# A nanobody against a Penicillium ketoreductase domain protein

The starting design is a 114-residue nanobody lying across a helix and the neighboring strand of its target, a sequence from a Penicillium ketoreductase (KR) domain-containing protein.

Target: MVLSKPDDAPVQKLFDLTGKVVAITGGGRGIGLAVATAYAEAGAKIALLYRTTATTPKTTEELACKYQAQARAYQADVTKPEKISMAINTVAEDFG

Starting nanobody: QVQLVESGGGLVQVGGSLRLSCVVSGSISDNYYLGWYRQAPGKRREMVADIFPGGYAQYAGSVKGRFTISRDNAKKTSYLQMNNVKPEDTGVYYCRLLGDGPYWGQGTQVTVSS

Co-folded model of the target and the binder:
């Protein structure tokens, strides 16, 4: 029988994404934005890929400022594999 | 149609300063943001800094504290103030609109000499 208390840090360790880059499609609104926000709180660098939601760059700025996180928005037609590949390569270049 | 023109490059001594400009012309959406990139000979192009429409700036670690990006929305111009330059800052500097597809300028050469 293990008698130690749960370590308060396990949740923080499981959600510590410092140094990681996360690319999220549809992240400018709704559930995608909520997910992006959670990753930013966990220390991740955020790439928001969007197709049509024109407010995404401004929403990304607000997220970056609020959490002091690196975040960038990338317009790409995610239904086309070549456009996704180009966007991912650009993300990799930008977050280096 | 959008065009970007960089200027202000040239020769600068180690430890010196240089200010680059990027003039954006054509139709621009309200929420574009702009990045500065550089490419040294034989190396991949890398982001140096970018700036959001509202003025929030982000920097590569190698230039943080030495370079400052700014924008003048009335003039459709971004500036990259390069201070305390190092030999590794040598390269062609490009500006690019982020968020609206890959609009690049032709670049301006910066050479850091001792």
């Amino acid at each position: 029988m293990v008698l130690s208390k749960p370590d308060d840090a396990p949740v923080q360790k499981l959600f510590d994404l410092t140094g990681k880059v996360v690319a999220i499609t549809g992240g400018g609104r709704g559930i995608g934005l909520a997910v992006a926000t959670a990753y930013a709180e966990a220390g991740a660098k955020i790439a928001l890929l969007y197709r049509t939601t024109a407010t995404t760059p401004k929403t990304t700025e607000e997220l970056a400022c609020k959490y002091q996180a690196q975040a960038r928005a990338y317009q790409a037609d995610v239904t086309k594999p070549e456009k996704i590949s180009m966007a991912i390569n650009t993300v990799a270049e930008d977050f280096g | 149609q959008v065009q970007l023109v960089e200027s202000g490059g040239g020769l600068v001594q180690v430890g010196g300063s240089l200010r680059l400009s990027c003039v954006v012309s054509g139709s621009i959406s309200d929420n574009y943001y702009l990045g500065w990139y550089r490419q040294a000979p034989g190396k991949r192009r890398e982001m140096v800094a970018d700036i959001f429409p509202g003025g929030y700036a982000q920097y590569a670690g190698s230039v943080k504290g030495r370079f400052t990006i700014s924008r003048d929305n009335a003039k459709k111009t971004s500036y990259l103030q390069m201070n305390n330059v190092k030999p590794e800052d040598t390269g062609v500097y490009y500006c690019r609109l982020l968020g609206d597809g890959p609009y690049w300028g032709q670049g301006t050469q910066v050479t850091v000499s001792s």

Numbering is sequential along each chain, not by antibody convention. All structures and outcomes here are computed predictions, and none has been confirmed by experiment.

The nanobody's CDR2 wraps around target Glu61, hydrogen bonding to it through the backbones of Gly54, Gly55 and Tyr56. Binder Asp50 pairs with target Arg72, and Tyr33 of CDR1 lies between helix and strand. Framework residues Tyr37 and Met47 reach target Asp94, while in CDR3 the Gly99 backbone bonds to target Tyr50.

## 1. Q58S

Gln58 in CDR2 hydrogen bonds to the backbone of target Ala71. With serine there, predicted binding is weaker, and the starting design remains the baseline. The variant cannot be placed reliably on the target, so the obvious explanation, that serine is too short to reach the strand, stays a guess.

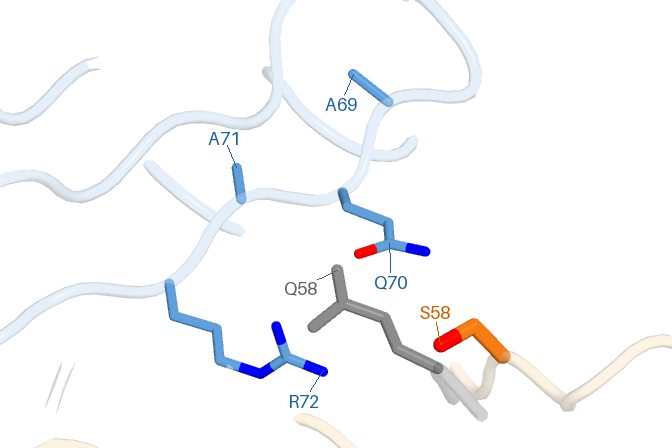
Q58S beside target Ala69, Gln70, Ala71 and Arg72, with the old side chain gray, the new one orange and target residues blue. Here and below, any dashes link polar atoms that lie close in one sampled model; a bond that most other predictions lack is treated as absent in the text.

## 2. Y33H + D50E

Binder Tyr33 rests on target Pro57 and Ala73, and Asp50 lies against target Arg72 in a salt bridge. The modelled interface improves greatly, making this the new baseline.

The nanobody shifts: His33 now leans on Arg72, Glu50 keeps the salt bridge, and Gln58 moves its hydrogen bond to the backbone of target Ala69. The smaller ring may allow better seating, but the mutations' effects cannot be separated.

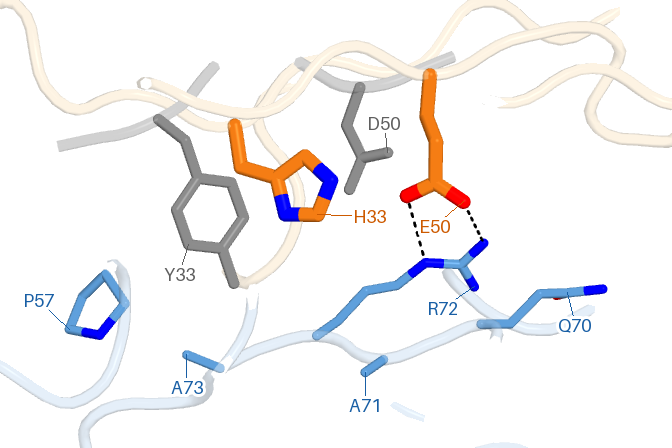
Y33H + D50E with target Pro57, Arg72 and Ala73.

## 3. E50D + F52G + G54T

In CDR2, Glu50 pairs with target Arg72, Phe52 covers target Thr60, Glu61 and Ala64, and Gly54 offers Glu61 a backbone hydrogen bond. This variant is predicted to bind more tightly and becomes the baseline.

The restored Asp50 holds Arg72, while Thr54 adds a side-chain bond to Glu61 and contact with target Lys58. The pose moves again, sacrificing some framework interactions but settling His33 against target Pro57 and Thr60. Removing the phenyl ring plausibly lets the helix come closer.

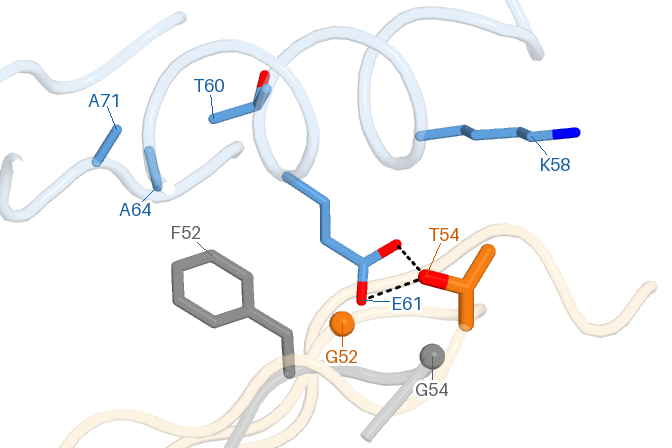
F52G + G54T with target Lys58, Thr60, Glu61 and Ala64.

## 4. G101D

Gly101 in CDR3 has no consistent contact with the target. Aspartate is computed to be favorable and is carried forward into the baseline. It finds no steady partner either, so contacts do not explain the gain, though replacing glycine might restrain the loop.

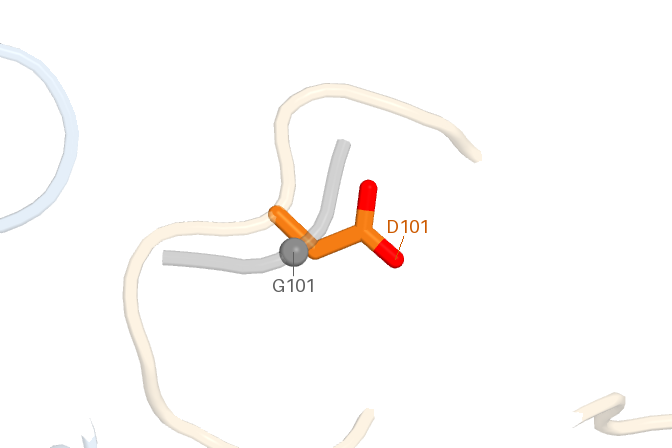
G101D, with no target residue near enough to draw.

## 5. G52H

Binder Gly52 bonds to target Glu61 through its backbone. Putting histidine here is predicted to be severely damaging.

His52 touches target Thr60 and Glu61 and bonds to the Ala71 backbone, but binder His33 loses its hold on Pro57 and Thr60. The rings probably compete for the same space beside the helix.

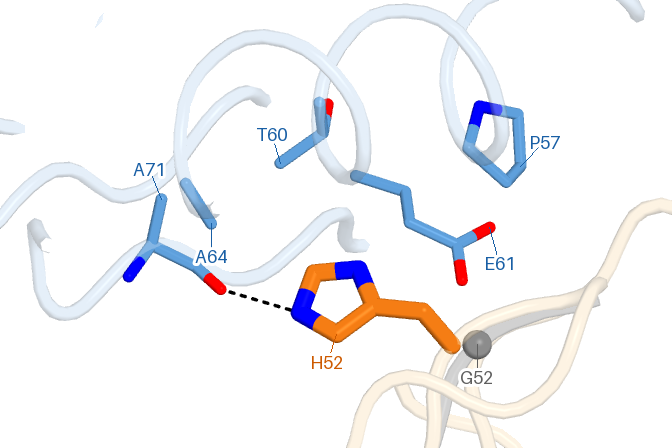
G52H among target Pro57, Thr60, Glu61 and Ala71.

## 6. T54I + Y56R + G99I

Binder Thr54 hydrogen bonds to target Glu61, Tyr56 covers target Glu61, Ala64 and Cys65, and Gly99 only grazes the surface around target Gln75. The modelled interface deteriorates.

Ile54 reaches target Glu62 and Ile99 meets Gln75, but the threonine's side-chain bond is gone and Arg56 misses Ala64. The added nonpolar contact apparently fails to repay those losses.

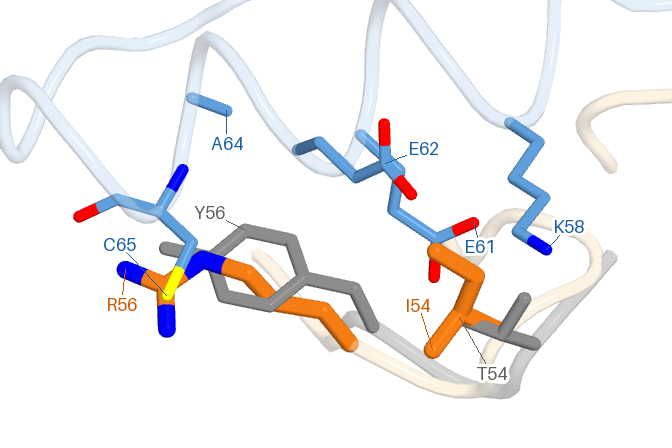
T54I + Y56R along target Lys58, Glu61, Glu62, Ala64 and Cys65.

## 7. P53Y + L98I

Binder Pro53 nestles against target Pro57, Lys58 and Glu61. Leu98 in CDR3 lies on target Arg72 and Tyr74 and pairs backbones with Gln75. Predicted binding is much weaker after these mutations.

Tyr53 has a backbone bond to Glu61 but lacks the proline's packing, Ile98 loses the Gln75 pairing, and His33 loosens too. Either a reshaped CDR2 turn or the beta-branched isoleucine could be responsible.

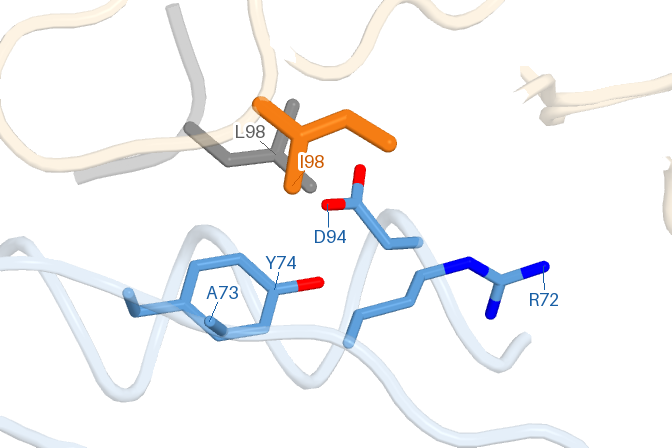
L98I near target Arg72, Ala73, Tyr74 and Asp94.

## 8. G52Q + Y56W

Binder Gly52 and Tyr56 both make backbone bonds to target Glu61, with the tyrosine ring lying along the helix. The pair of mutations is computed to be strongly unfavorable.

Gln52 bonds to target Thr60 and the Pro57 backbone, seemingly at the expense of His33, much as His52 displaced it. Trp56 still covers the helix, but neither position keeps its bond to Glu61.

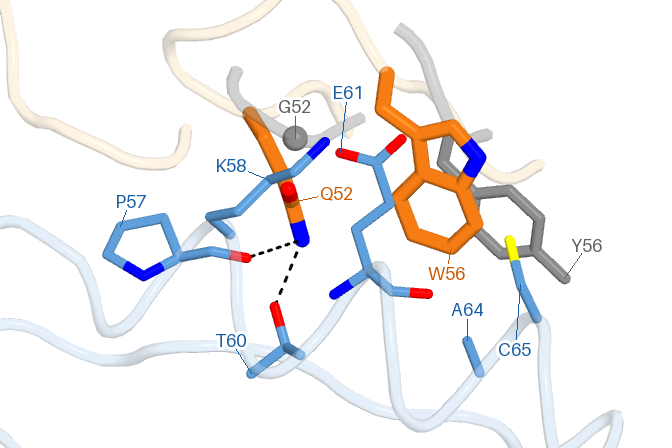
G52Q + Y56W with target Pro57, Thr60, Glu61, Ala64 and Cys65.

## 9. Y56R

Here binder Tyr56, which sits over target Glu61, Ala64 and Cys65, changes alone. The variant is predicted to bind far more weakly.

Arg56 touches the same residues and keeps the backbone bond, so the contacts alone give no explanation. A flat, rigid ring may suit this patch better than a flexible cation, even with a glutamate nearby.

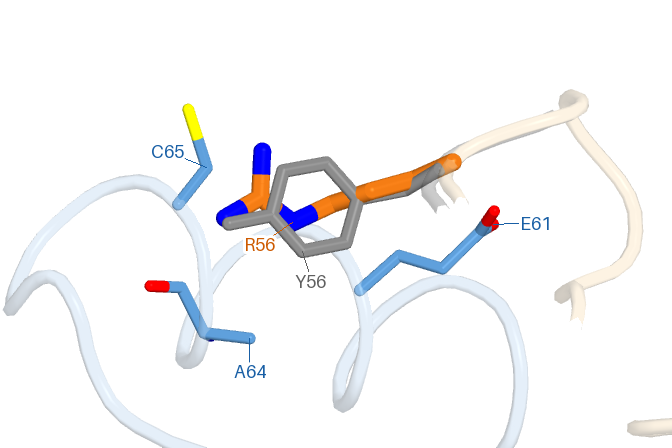
Y56R over target Glu61, Ala64 and Cys65.

## 10. H33F + P102V

Binder His33 bridges the backbones of target Pro57 and Ala73 with hydrogen bonds, and Pro102 rests on target Met86. The modelled interface deteriorates sharply.

Phe33 touches Pro57 and Arg72, but its ring has no nitrogens to make those bonds. Val102 merely brushes target Thr90, and binder Met47 loses its packing. Both mutations could contribute.

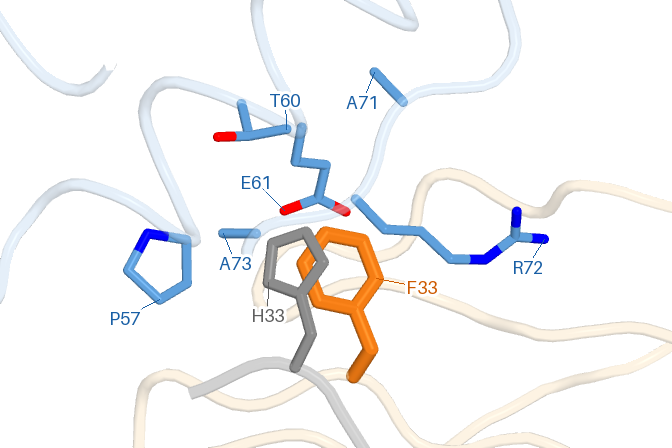
H33F amid target Pro57, Thr60, Arg72 and Ala73.

## 11. Y32H + L98P

Binder Tyr32 skims target Tyr50 and Pro57, whereas Leu98 engages the target strand at Arg72, Tyr74 and Gln75. Together the mutations are predicted to be very damaging.

His32 stays peripheral and Pro98 keeps the leucine's partners, but His33 loses its bond to target Ala73. Proline may distort the neighboring structure, although the contacts hardly account for so large a drop.

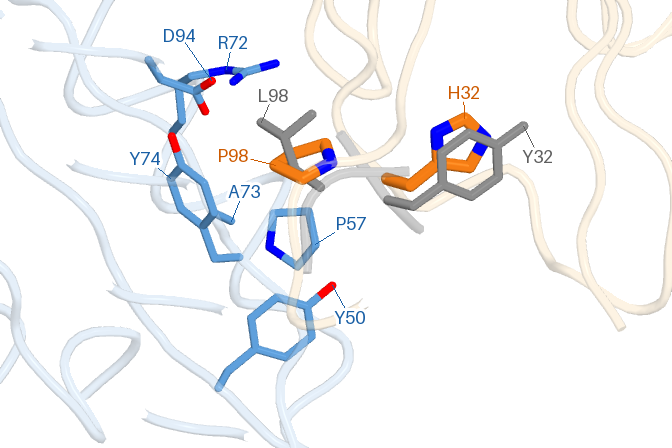
Y32H + L98P with target Tyr50, Pro57, Arg72 and Tyr74.

## 12. P53I + G99Y + D100W

Binder Pro53 fits against the helix, and Gly99 makes only glancing contact. Asp100 pairs backbones with target Gln75, touches Ala76 and Lys83, and bonds to the Asp77 backbone. Predicted binding becomes far weaker.

Tyr99 meets Gln75, but Trp100 loses the Asp77 bond, and Ile53 packs against Lys58 alone. Binder Gly55 also releases Glu61. Extra bulk seems a poor substitute for these specific interactions.

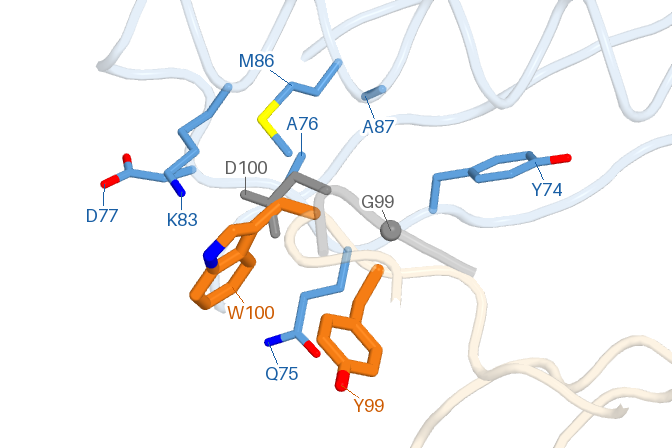
G99Y + D100W beside target Gln75, Ala76, Asp77 and Lys83.

## 13. T54D + Y56K + D100G

Binder Thr54 and Tyr56 grip the helix at target Glu61, while Asp100 holds the stretch from target Gln75 to Asp77. This combination is computed to be highly unfavorable.

No dependable binding arrangement emerges, so new contacts cannot be read. A carboxylate near Glu61, the missing aromatic ring and a looser CDR3 are all plausible causes.

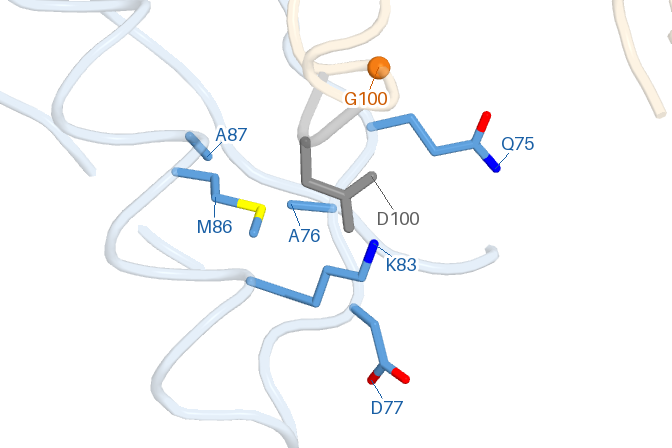
D100G, overlaid on the baseline pose, with target Gln75, Ala76, Asp77 and Lys83.

## 14. P53D + G99S

Binder Pro53 contacts target Pro57, Lys58 and Glu61, and Gly99 sits loosely near target Tyr74 and Gln75. The variant is predicted to bind much more weakly.

Ser99 is as little engaged as the glycine. Asp53 bonds to the Lys58 backbone but brings negative charge close to Glu61, making repulsion and the loss of proline's rigidity the likelier culprits.

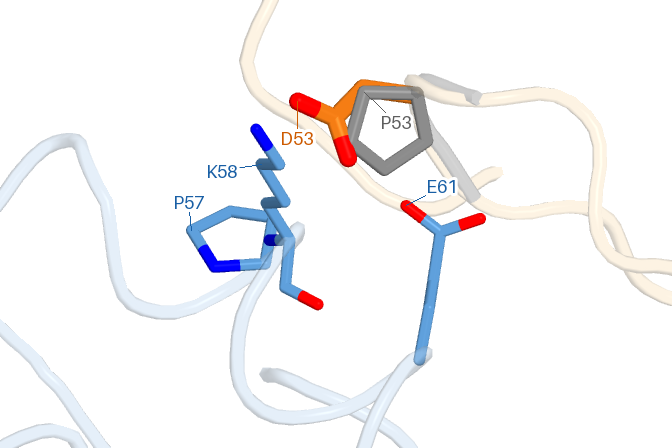
P53D next to target Pro57, Lys58 and Glu61.

## 15. N31L + Y32S

Asn31 and Tyr32 of CDR1 lie at the rim, lightly touching target Tyr50 and Pro57. Replacing them is predicted to be damaging.

Leu31 and Ser32 remain marginal, and binder Pro53 loses contact with target Lys58. The effect may be indirect, through the support CDR1 gives CDR2.

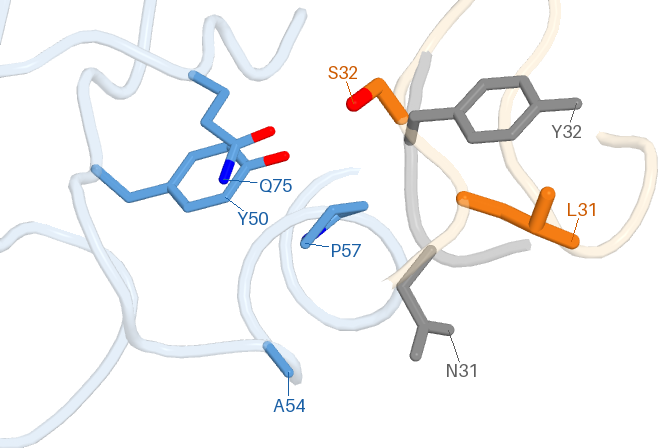
N31L + Y32S near target Tyr50, Ala54, Pro57 and Gln75.

## 16. H33Y + T54L + P102V

Binder His33 is wedged among target Pro57, Thr60, Arg72 and Ala73, Thr54 bonds to target Glu61, and Pro102 meets target Met86. The modelled interface deteriorates markedly.

Tyr33 preserves the hydrogen bonds to the target backbone but misses Thr60. Leu54 lacks the hydroxyl for Glu61, Val102 leaves Met86, and framework packing against target Asp94 is lost. Binder Met47 also disengages in variant 10, suggesting that a larger ring at 33 or the shared P102V unseats the framework.

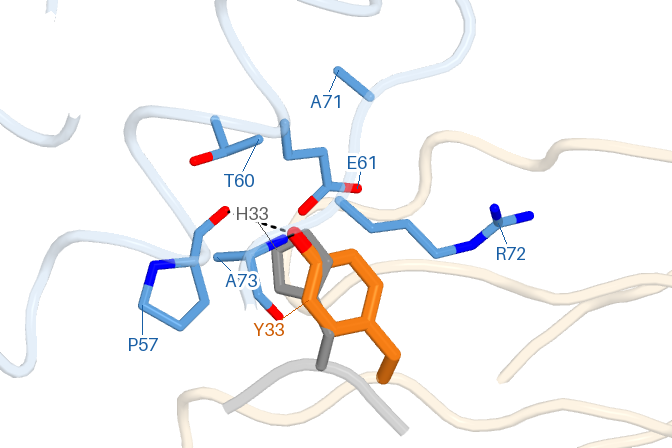
H33Y with target Pro57, Thr60, Arg72 and Ala73.

## 17. T54I + L98P

Binder Thr54 touches target Lys58 and bonds to Glu61, while Leu98 lies over target Arg72 and Tyr74. Predicted binding is far weaker with both replaced.

Ile54 gains contact with target Glu62 but forfeits the side-chain bond to Glu61. Pro98 retains its strand contacts, yet His33 detaches from target Ala73. That echoes variant 11 and suggests the proline disturbs the histidine's fit.

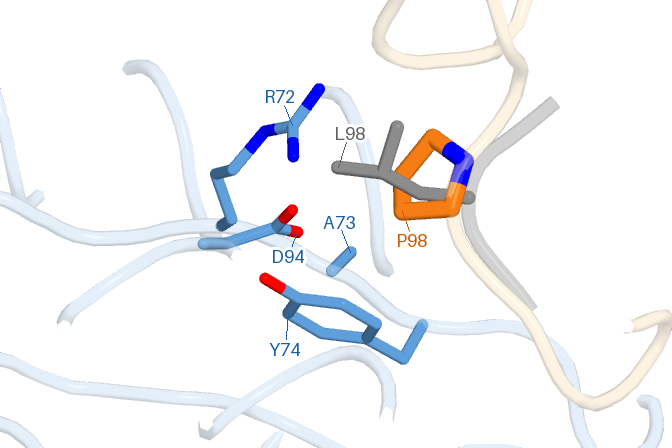
L98P against target Arg72, Ala73, Tyr74 and Asp94.

## The final design and what the target wants

The best design is variant 4, predicted to bind far more tightly than the start, with a confidently modelled interface. It carries Y33H + F52G + G54T + G101D, position 50 having returned to aspartate.

Final nanobody: QVQLVESGGGLVQVGGSLRLSCVVSGSISDNYHLGWYRQAPGKRREMVADIGPTGYAQYAGSVKGRFTISRDNAKKTSYLQMNNVKPEDTGVYYCRLLGDDPYWGQGTQVTVSS

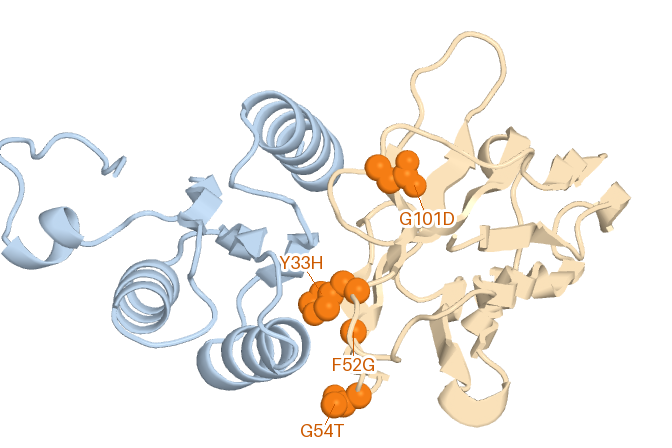
The final complex, with the target pale blue, the nanobody pale orange and side chains that differ from the start as orange spheres.

The predictions favor a compact CDR2 whose backbone surrounds target Glu61, with glycine at 52, proline at 53, a small hydroxyl-bearing threonine at 54 and tyrosine at 56 over target Ala64 and Cys65. Alongside it, they favor histidine at 33 to bridge helix and strand, an acid at 50 for target Arg72, and glutamine at 58 to reach the target backbone.

In CDR3, the preferred arrangement has Leu98 and Asp100 pairing with the backbone of target Gln75, Pro102 on target Met86, and aspartate at 101 despite its lack of a partner. Framework Tyr37 and Met47 complete the modelled interface at target Asp94.

The predictions argue against filling position 52, putting arginine at 56 or shortening 58 to serine, each tested alone. With less certainty, because the mutations come in combinations, they also disfavor larger rings at 33, acids beside target Glu61, purely nonpolar side chains at 54, and replacement of Pro53 or Leu98.